# Fitting a nanobody to a helicase-associated domain

The surface this nanobody covers lies on a helicase-associated domain-containing protein from Bacteroidales. It consists of helices bearing leucines, an isoleucine, a tryptophan and several charged residues, followed by a long loop.

Target sequence: MKNALRWQQNYDLLKAYIAEHHQLPDKKKVENRGLLNWWKYNKKLIKQGRLPHEQLLMLLQLNEMRTKSNGSLVDIASSEPSLT

Starting nanobody: EVQLVESGGGLVQPGGSLRLSCAASGRTISLFNMAWYRQAPGKGRELVAGIAVLGSTKYADSVKGRFTISRDNAKNTLYLQMNSLRPEDTAVYYCAAFDALGDLLTGTPSEDEYYWGQGTLVTVSS

Backbone model:
């Protein structure tokens, strides 16, 4: 399906960016608006229950590649939980 | 909301084995990062082992090679196999869960994304 190919293209672009910078693209740069809008759109689809499960797992993987997210998994597990 | 209930603790001799279970209810744990923590008397709570949504694991240096974390998403249960137990492993063991999906959607962890069990006591003594 052509939408799936377009989805994969955006995924690959964002993955490459996060792999290099360990952060989401800087929102203050105009050239990043497309990828940031794509990221936000997919989160909206997740909230609506409309994102296929495979794509959900791929986005979880991207989120774990951000420095804080990878550390959050184990660091949150090793750090004190947010208080009472 | 997720509720976590640990079981399998008890008294065991040095060199023995125990298997801890953490039964989850309320939501499936398939999209949660899961961990075991322990707290010995007079000490802070420390990570023992963690397992990510995608399957990667991490262990405290003190338990590597002796403990194994695993999960069974179909049974909504987290496990800790503890072998070659030592007196210094004596502690209350806690199951912990972090909502990785919630983290993705919000970008900032909140208290609603962390869940803890009540703990199960493991005593390693002659």
């Amino acid at each position: 399906m052509k939408n799936a190919l377009r989805w994969q293209q955006n995924y690959d672009l964002l993955k490459a960016y996060i792999a290099e910078h360990h952060q989401l693209p800087d929102k203050k740069k105009v050239e990043n608006r497309g990828l940031l809008n794509w990221w936000k759109y997919n989160k909206k689809l997740i909230k609506q229950g409309r994102l296929p499960h495979e794509q959900l797992l791929m986005l979880l993987q991207l989120n774990e590649m951000r420095t804080k997210s990878n550390g959050s998994l184990v660091d949150i597990a090793s750090s004190e939980p947010s208080l009472t | 909301e997720v509720q976590l209930v640990e079981s399998g603790g008890g008294l065991v001799q040095p060199g023995g084995s125990l298997r801890l279970s953490c039964a989850a209810s309320g939501r499936t744990i398939s999209l949660f990062n899961m961990a075991w923590y322990r707290q010995a008397p007079g000490k802070g709570r420390e990570l023992v082992a963690g397992i990510a949504v995608l399957g990667s694991t991490k262990y405290a240096d003190s338990v590597k090679g002796r403990f194994t974390i695993s999960r069974d998403n179909a049974k909504n249960t987290l496990y800790l196999q503890m072998n070659s137990l030592r007196p210094e492993d004596t502690a209350v063991y806690y199951c912990a869960a972090f909502d990785a999906l919630g983290d993705l959607l919000t970008g900032t962890p909140s208290e609603d994304e962390y869940y803890w069990g009540q703990g199960t006591l493991v005593t390693v003594s002659s």

Numbering runs sequentially along each chain, not by an antibody scheme, and every mutation is in the binder. At the start, the binder's third antigen-binding loop, CDR3, sets L104 against target W39, L59, L60 and N63, and L105 against target K43, I46 and K47. Binder D103 hydrogen-bonds to target N63, while binder Y114 rests on target I76.

All structures and binding effects here are computed, not measured in a laboratory. Each variant is built from, and compared with, the best so far, called the working design.

## CDR3 and the helical face

Would the A52→K, L101→V variant bind more weakly than the starting design, or more strongly?

Result: More strongly, the prediction says. Binder K52 reaches target E64, whereas alanine only grazes target L73. The shorter V101 settles against target L56 and L60, which leucine merely brushes, and binder L104 adds contact with target K43. Either mutation could be responsible, and both enter the working design.

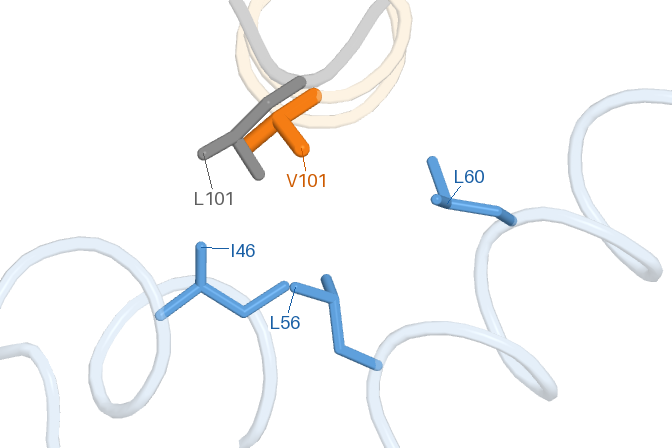
L101→V beside target I46, L56 and L60, with the old side chain gray, the new one orange and target residues blue. In every panel, a dashed line is a polar contact in that particular model; a bond that most other predictions lack is treated as absent in the text.

Is the interaction likely to be reinforced by I51→V with L104→D?

Result: No, it is predicted to be severely undermined, with no reliable binding pose. Binder I51 has no lasting target contact, but L104 lies among target W39, L59 and L60. Burying a charge there is the likelier problem.

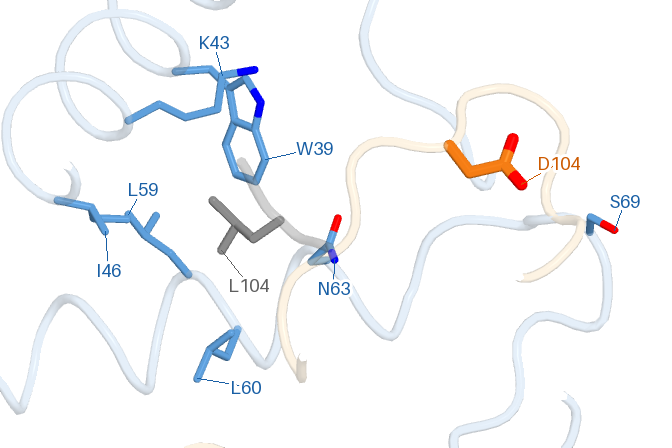
L104→D laid onto the earlier design's pose, near target W39, K43, L59, L60 and N63.

Could L104→Y with Y114→W cost the binder some of its grip?

Result: No, the modelled grip stays about as before. In a shifted pose, binder Y104 gives up target L60 but gains N42, I46 and a hydrogen bond to the W39 backbone. Binder W114 keeps target I76 and adds N70. The new contacts bring no clear advantage, so the working design stands.

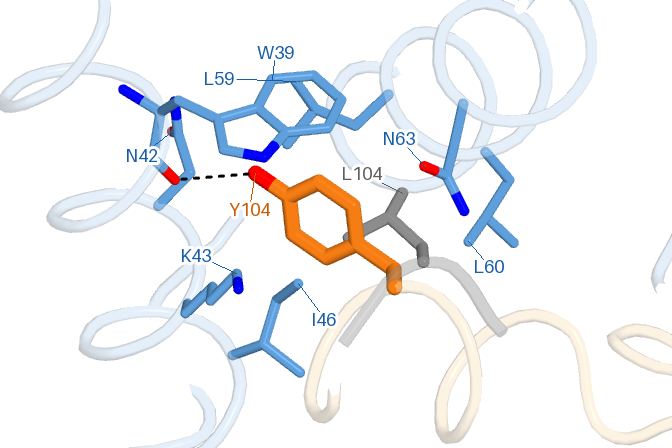
L104→Y among target W39, N42, K43, I46, L59, L60 and N63.

Would the V101→S, D103→N variant bind more weakly than the working design, or more strongly?

Result: Far more weakly, by prediction, and no convincing pose emerges. Serine offers target L56 and L60 less nonpolar surface than valine, and asparagine cannot keep aspartate's salt bridge to target K68. This pairing cannot separate the two effects.

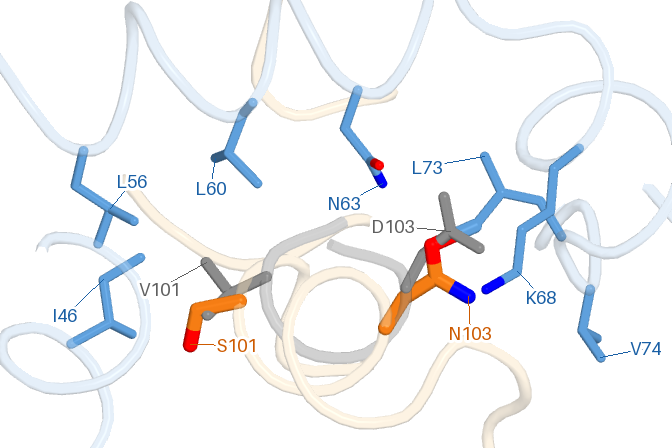
V101→S and D103→N with target L56, L60, N63 and K68.

Are M34→I and L105→E likely to reinforce the interaction?

Result: No, they are expected to weaken it greatly. Binder E105 forms salt bridges with target K43 and K47, but loses leucine's contact with target I46 and its backbone hydrogen bond to K43. The pose moves, binder V101 leaves target L56 and L60, and binder I34 only skims target L73. Charge pairing seems a poor replacement for nonpolar packing here.

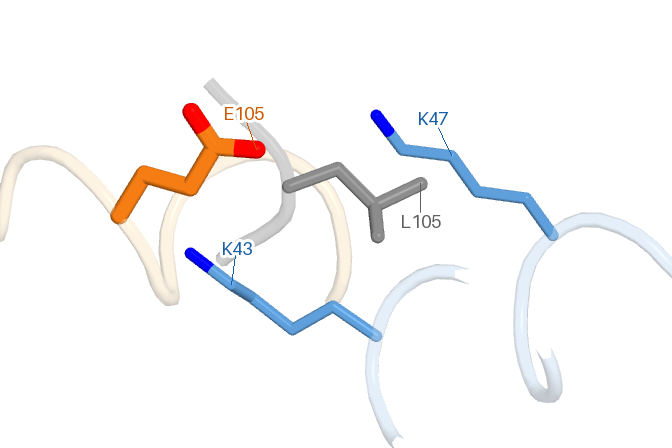
L105→E beside target K43 and K47, with the old binder laid onto the new pose.

Could A96→W with V101→W loosen the binder's hold?

Result: Yes, the predicted hold loosens sharply, leaving no dependable pose. Tryptophan may be too large for valine's place against target L56 and L60. Binder A96, which scarcely meets target I76, may also lack room to grow.

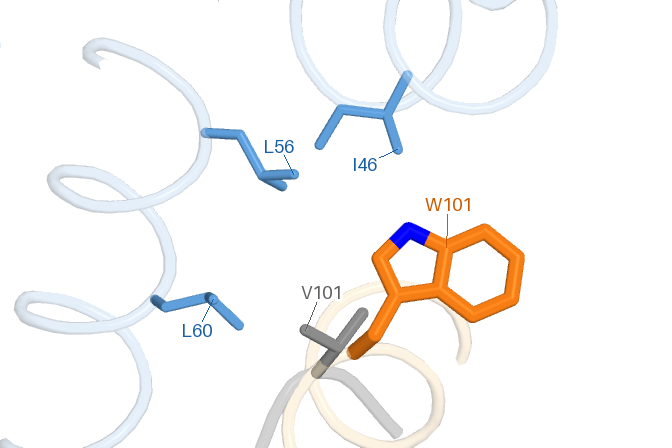
V101→W near target I46, L56 and L60.

Would G50→A with L104→H make binding weaker, or stronger?

Result: Much weaker, as computed, and the binder cannot be placed with confidence. Binder G50 makes no regular target contact, so suspicion falls on histidine, whose polar ring may poorly replace leucine against target W39, L59 and L60.

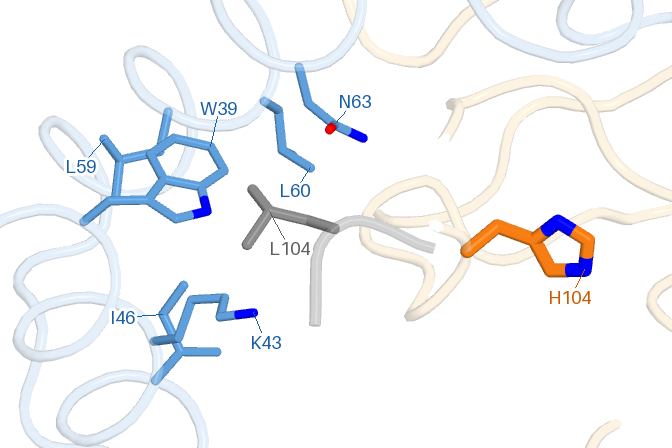
L104→H laid onto the earlier design's pose, among target W39, K43, L59, L60 and N63.

## Around target L60 and its neighbours

Is the interaction likely to be reinforced by A100→P, D103→A and Y114→N?

Result: No, it is predicted to remain much as it is. The pose shifts and binder P100 sits more fully on target L60, while A103 loses the bonds to target N63 and K68, and N114 lets go of target I76. Those contacts seem dispensable, unless proline compensates. None of these mutations is kept.

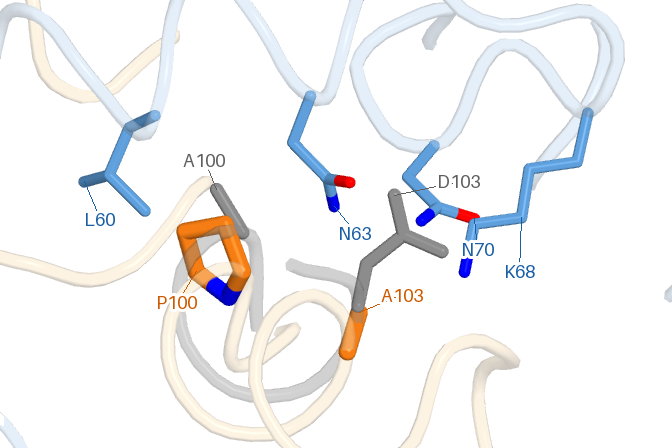
D103→A and A100→P with target L60, N63, K68 and N70.

Could N33→F, V53→Y and A96→V cost the binder some grip?

Result: No, the computed grip is essentially unchanged. Binder F33 now leans on target E64 and I76, and binder Y53 covers target L57 and L60 and hydrogen-bonds to E64. Binder V96 makes no stable contact. Meanwhile binder L54 and V101 lose target L57 and L56 respectively, perhaps cancelling the gains. The working design stays.

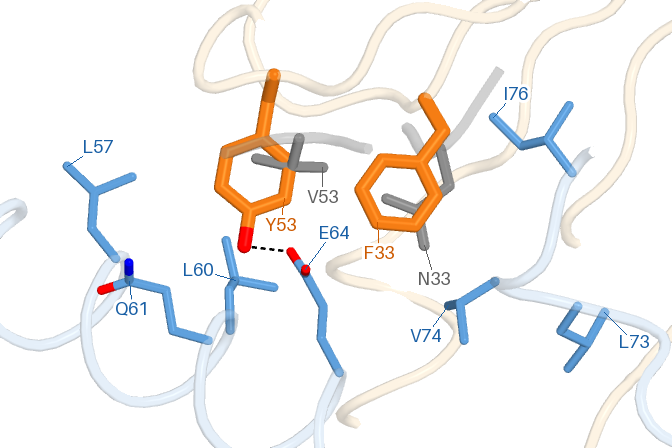
V53→Y and N33→F near target L57, L60, E64 and I76.

Would the V101→W, L105→Q variant bind more weakly, or more strongly?

Result: Far more weakly, according to the prediction, with no trustworthy pose. Tryptophan may again crowd target L56 and L60, while glutamine puts a polar amide where leucine meets target I46 and the lysines K43 and K47.

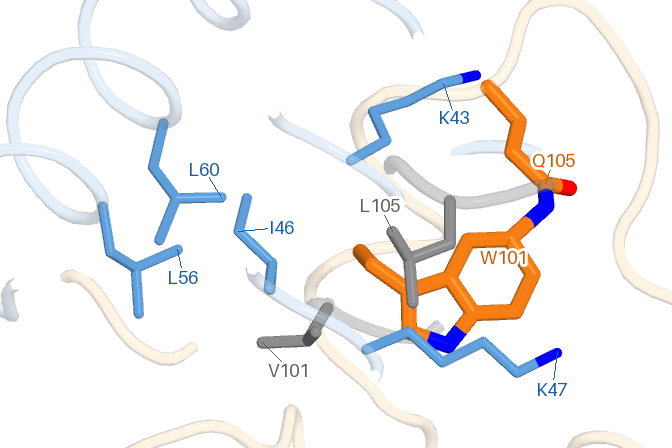
V101→W and L105→Q with target K43, I46, K47, L56 and L60.

Is K58→S with A100→F likely to strengthen the interaction?

Result: No, the modelled interaction suffers badly, and no clear pose remains. Binder A100 lies just within reach of target L60, where proline seems to fit but a phenyl ring may not. Shortening binder K58 could also forfeit its contact with target V74.

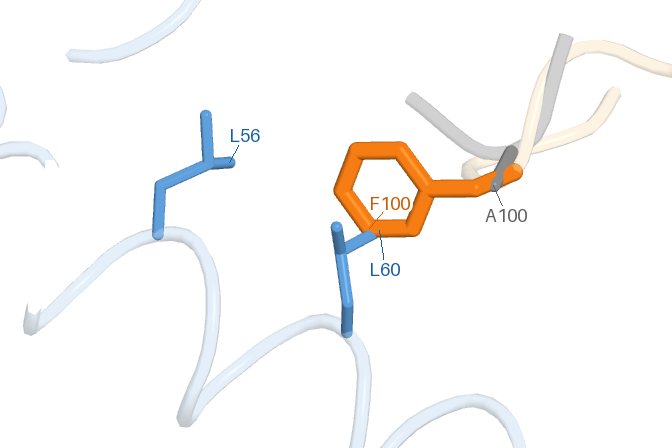
A100→F laid onto the earlier design's pose, beside target L56 and L60.

## The target's long loop and the adjoining helices

Could P109→L with E111→N cost the binder some of its hold?

Result: No, the predicted hold tightens, and both mutations join the working design. Neither position touches the target consistently, before or after. The pose shifts and binder framework residue Y37 gains a hydrogen bond to the backbone of target L73, suggesting an indirect effect through CDR3's shape.

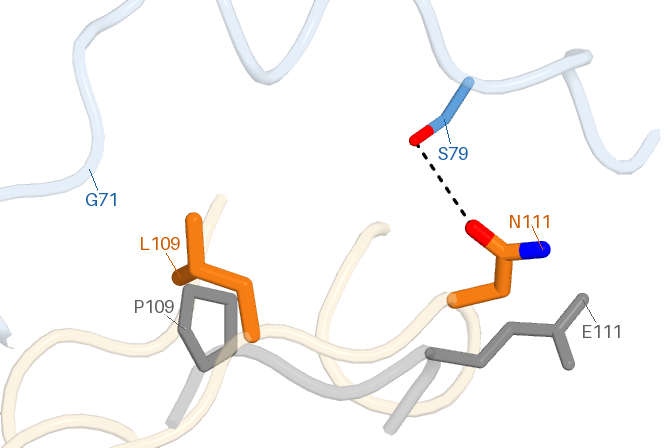
P109→L and E111→N with target G71 and S79.

Would the D103→P, Y114→F variant bind more weakly than this working design, or more strongly?

Result: Weaker binding is expected. As the pose moves, binder P103 loses the hydrogen bond to target N63, and F114 slips off target I76. Similar losses are tolerated in an earlier variant, so contacts alone do not explain this; proline may strain the loop.

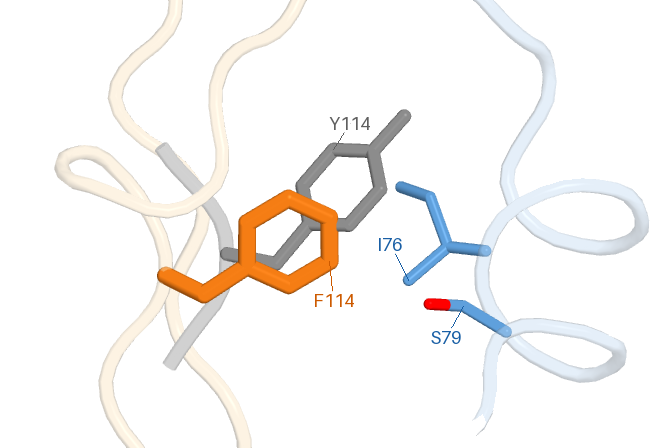
Y114→F near target I76 and S79.

Are L31→F, G50→Y and L104→W likely to reinforce the interaction?

Result: No, predicted binding falls steeply, without a credible pose. Binder L31 only brushes the target helices and G50 grazes target L73, while L104 is closely surrounded. Added bulk at any of these positions could disturb the fit.

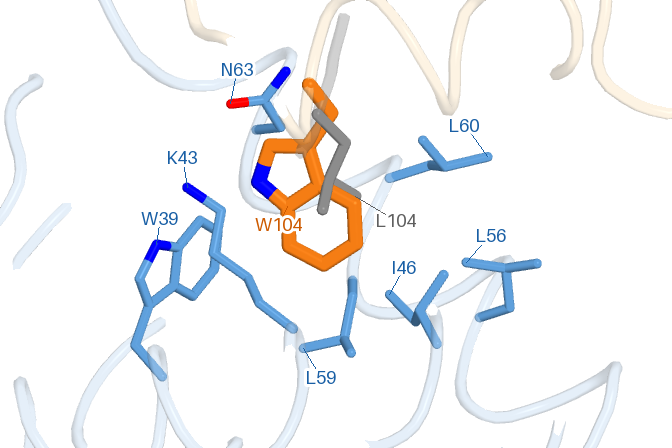
L104→W among target W39, K43, I46, L59, L60 and N63.

Could N111→F with Y114→R loosen the grip?

Result: No, the modelled grip holds roughly level. Binder F111 reaches target E80 and R114 keeps target I76, but in the shifted pose binder Y37 loses its hydrogen bond to target L73. The exchange may be even, and neither mutation is retained.

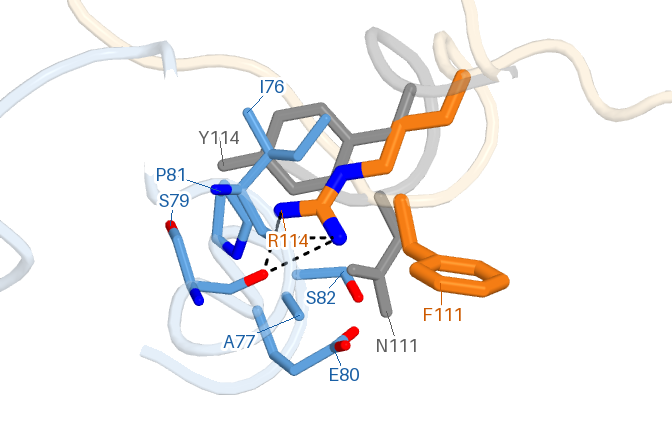
Y114→R and N111→F along target I76, A77, S79 and E80.

Would the F98→Y, E113→N, Y114→L variant bind more weakly, or more strongly?

Result: More strongly, by prediction, and all three are kept. Binder Y98 rests on target I76 as phenylalanine does, position 113 still has no settled contact, and L114 gives up target I76. The pose shifts, but these contacts do not explain the gain.

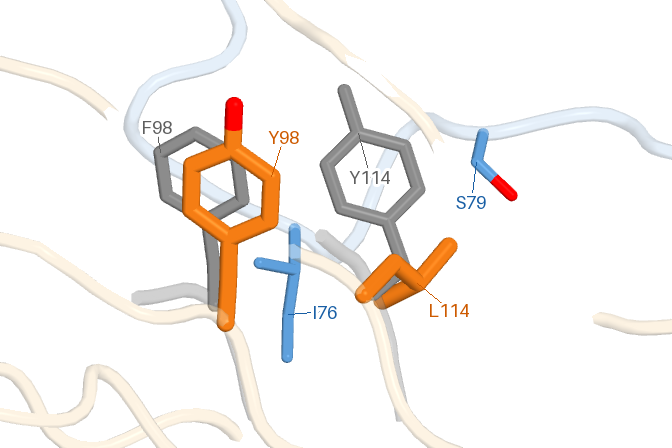
F98→Y and Y114→L beside target I76 and S79.

## The whole interface

This last variant is the best overall, with a confidently modelled interface and far better predicted binding than the start. It carries A52→K, F98→Y, L101→V, P109→L, E111→N, E113→N and Y114→L.

Final sequence: EVQLVESGGGLVQPGGSLRLSCAASGRTISLFNMAWYRQAPGKGRELVAGIKVLGSTKYADSVKGRFTISRDNAKNTLYLQMNSLRPEDTAVYYCAAYDAVGDLLTGTLSNDNLYWGQGTLVTVSS

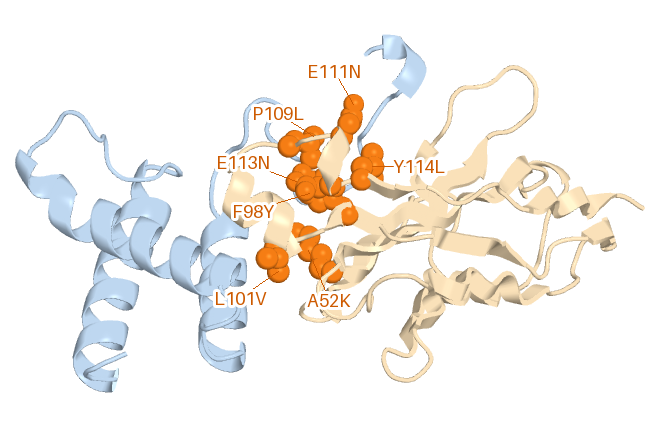
The final complex, with the target pale blue, the binder pale orange and side chains that differ from the start as orange spheres.

The predictions favor a nonpolar CDR3 surface against the helices: compact V101 on target L56 and L60, L104 among target W39, L59 and L60, and L105 across target K43, I46 and K47. Tyrosine appears acceptable at binder position 104. Binder D103 bonds to target N63 and K68, although one variant tolerates alanine there.

Along the target's loop, the favored design sets binder A35 and Y98 on target I76 and binder L109 on target N70, while binder Y37 hydrogen-bonds to the backbone of target I76 and A77. Binder position 114 accepts varied side chains.

Because mutations always come in groups, individual blame remains an inference. Still, the predictions favor avoiding serine or tryptophan at binder position 101; aspartate, histidine or tryptophan at 104; glutamate or glutamine at 105; phenylalanine at 100; and proline at 103.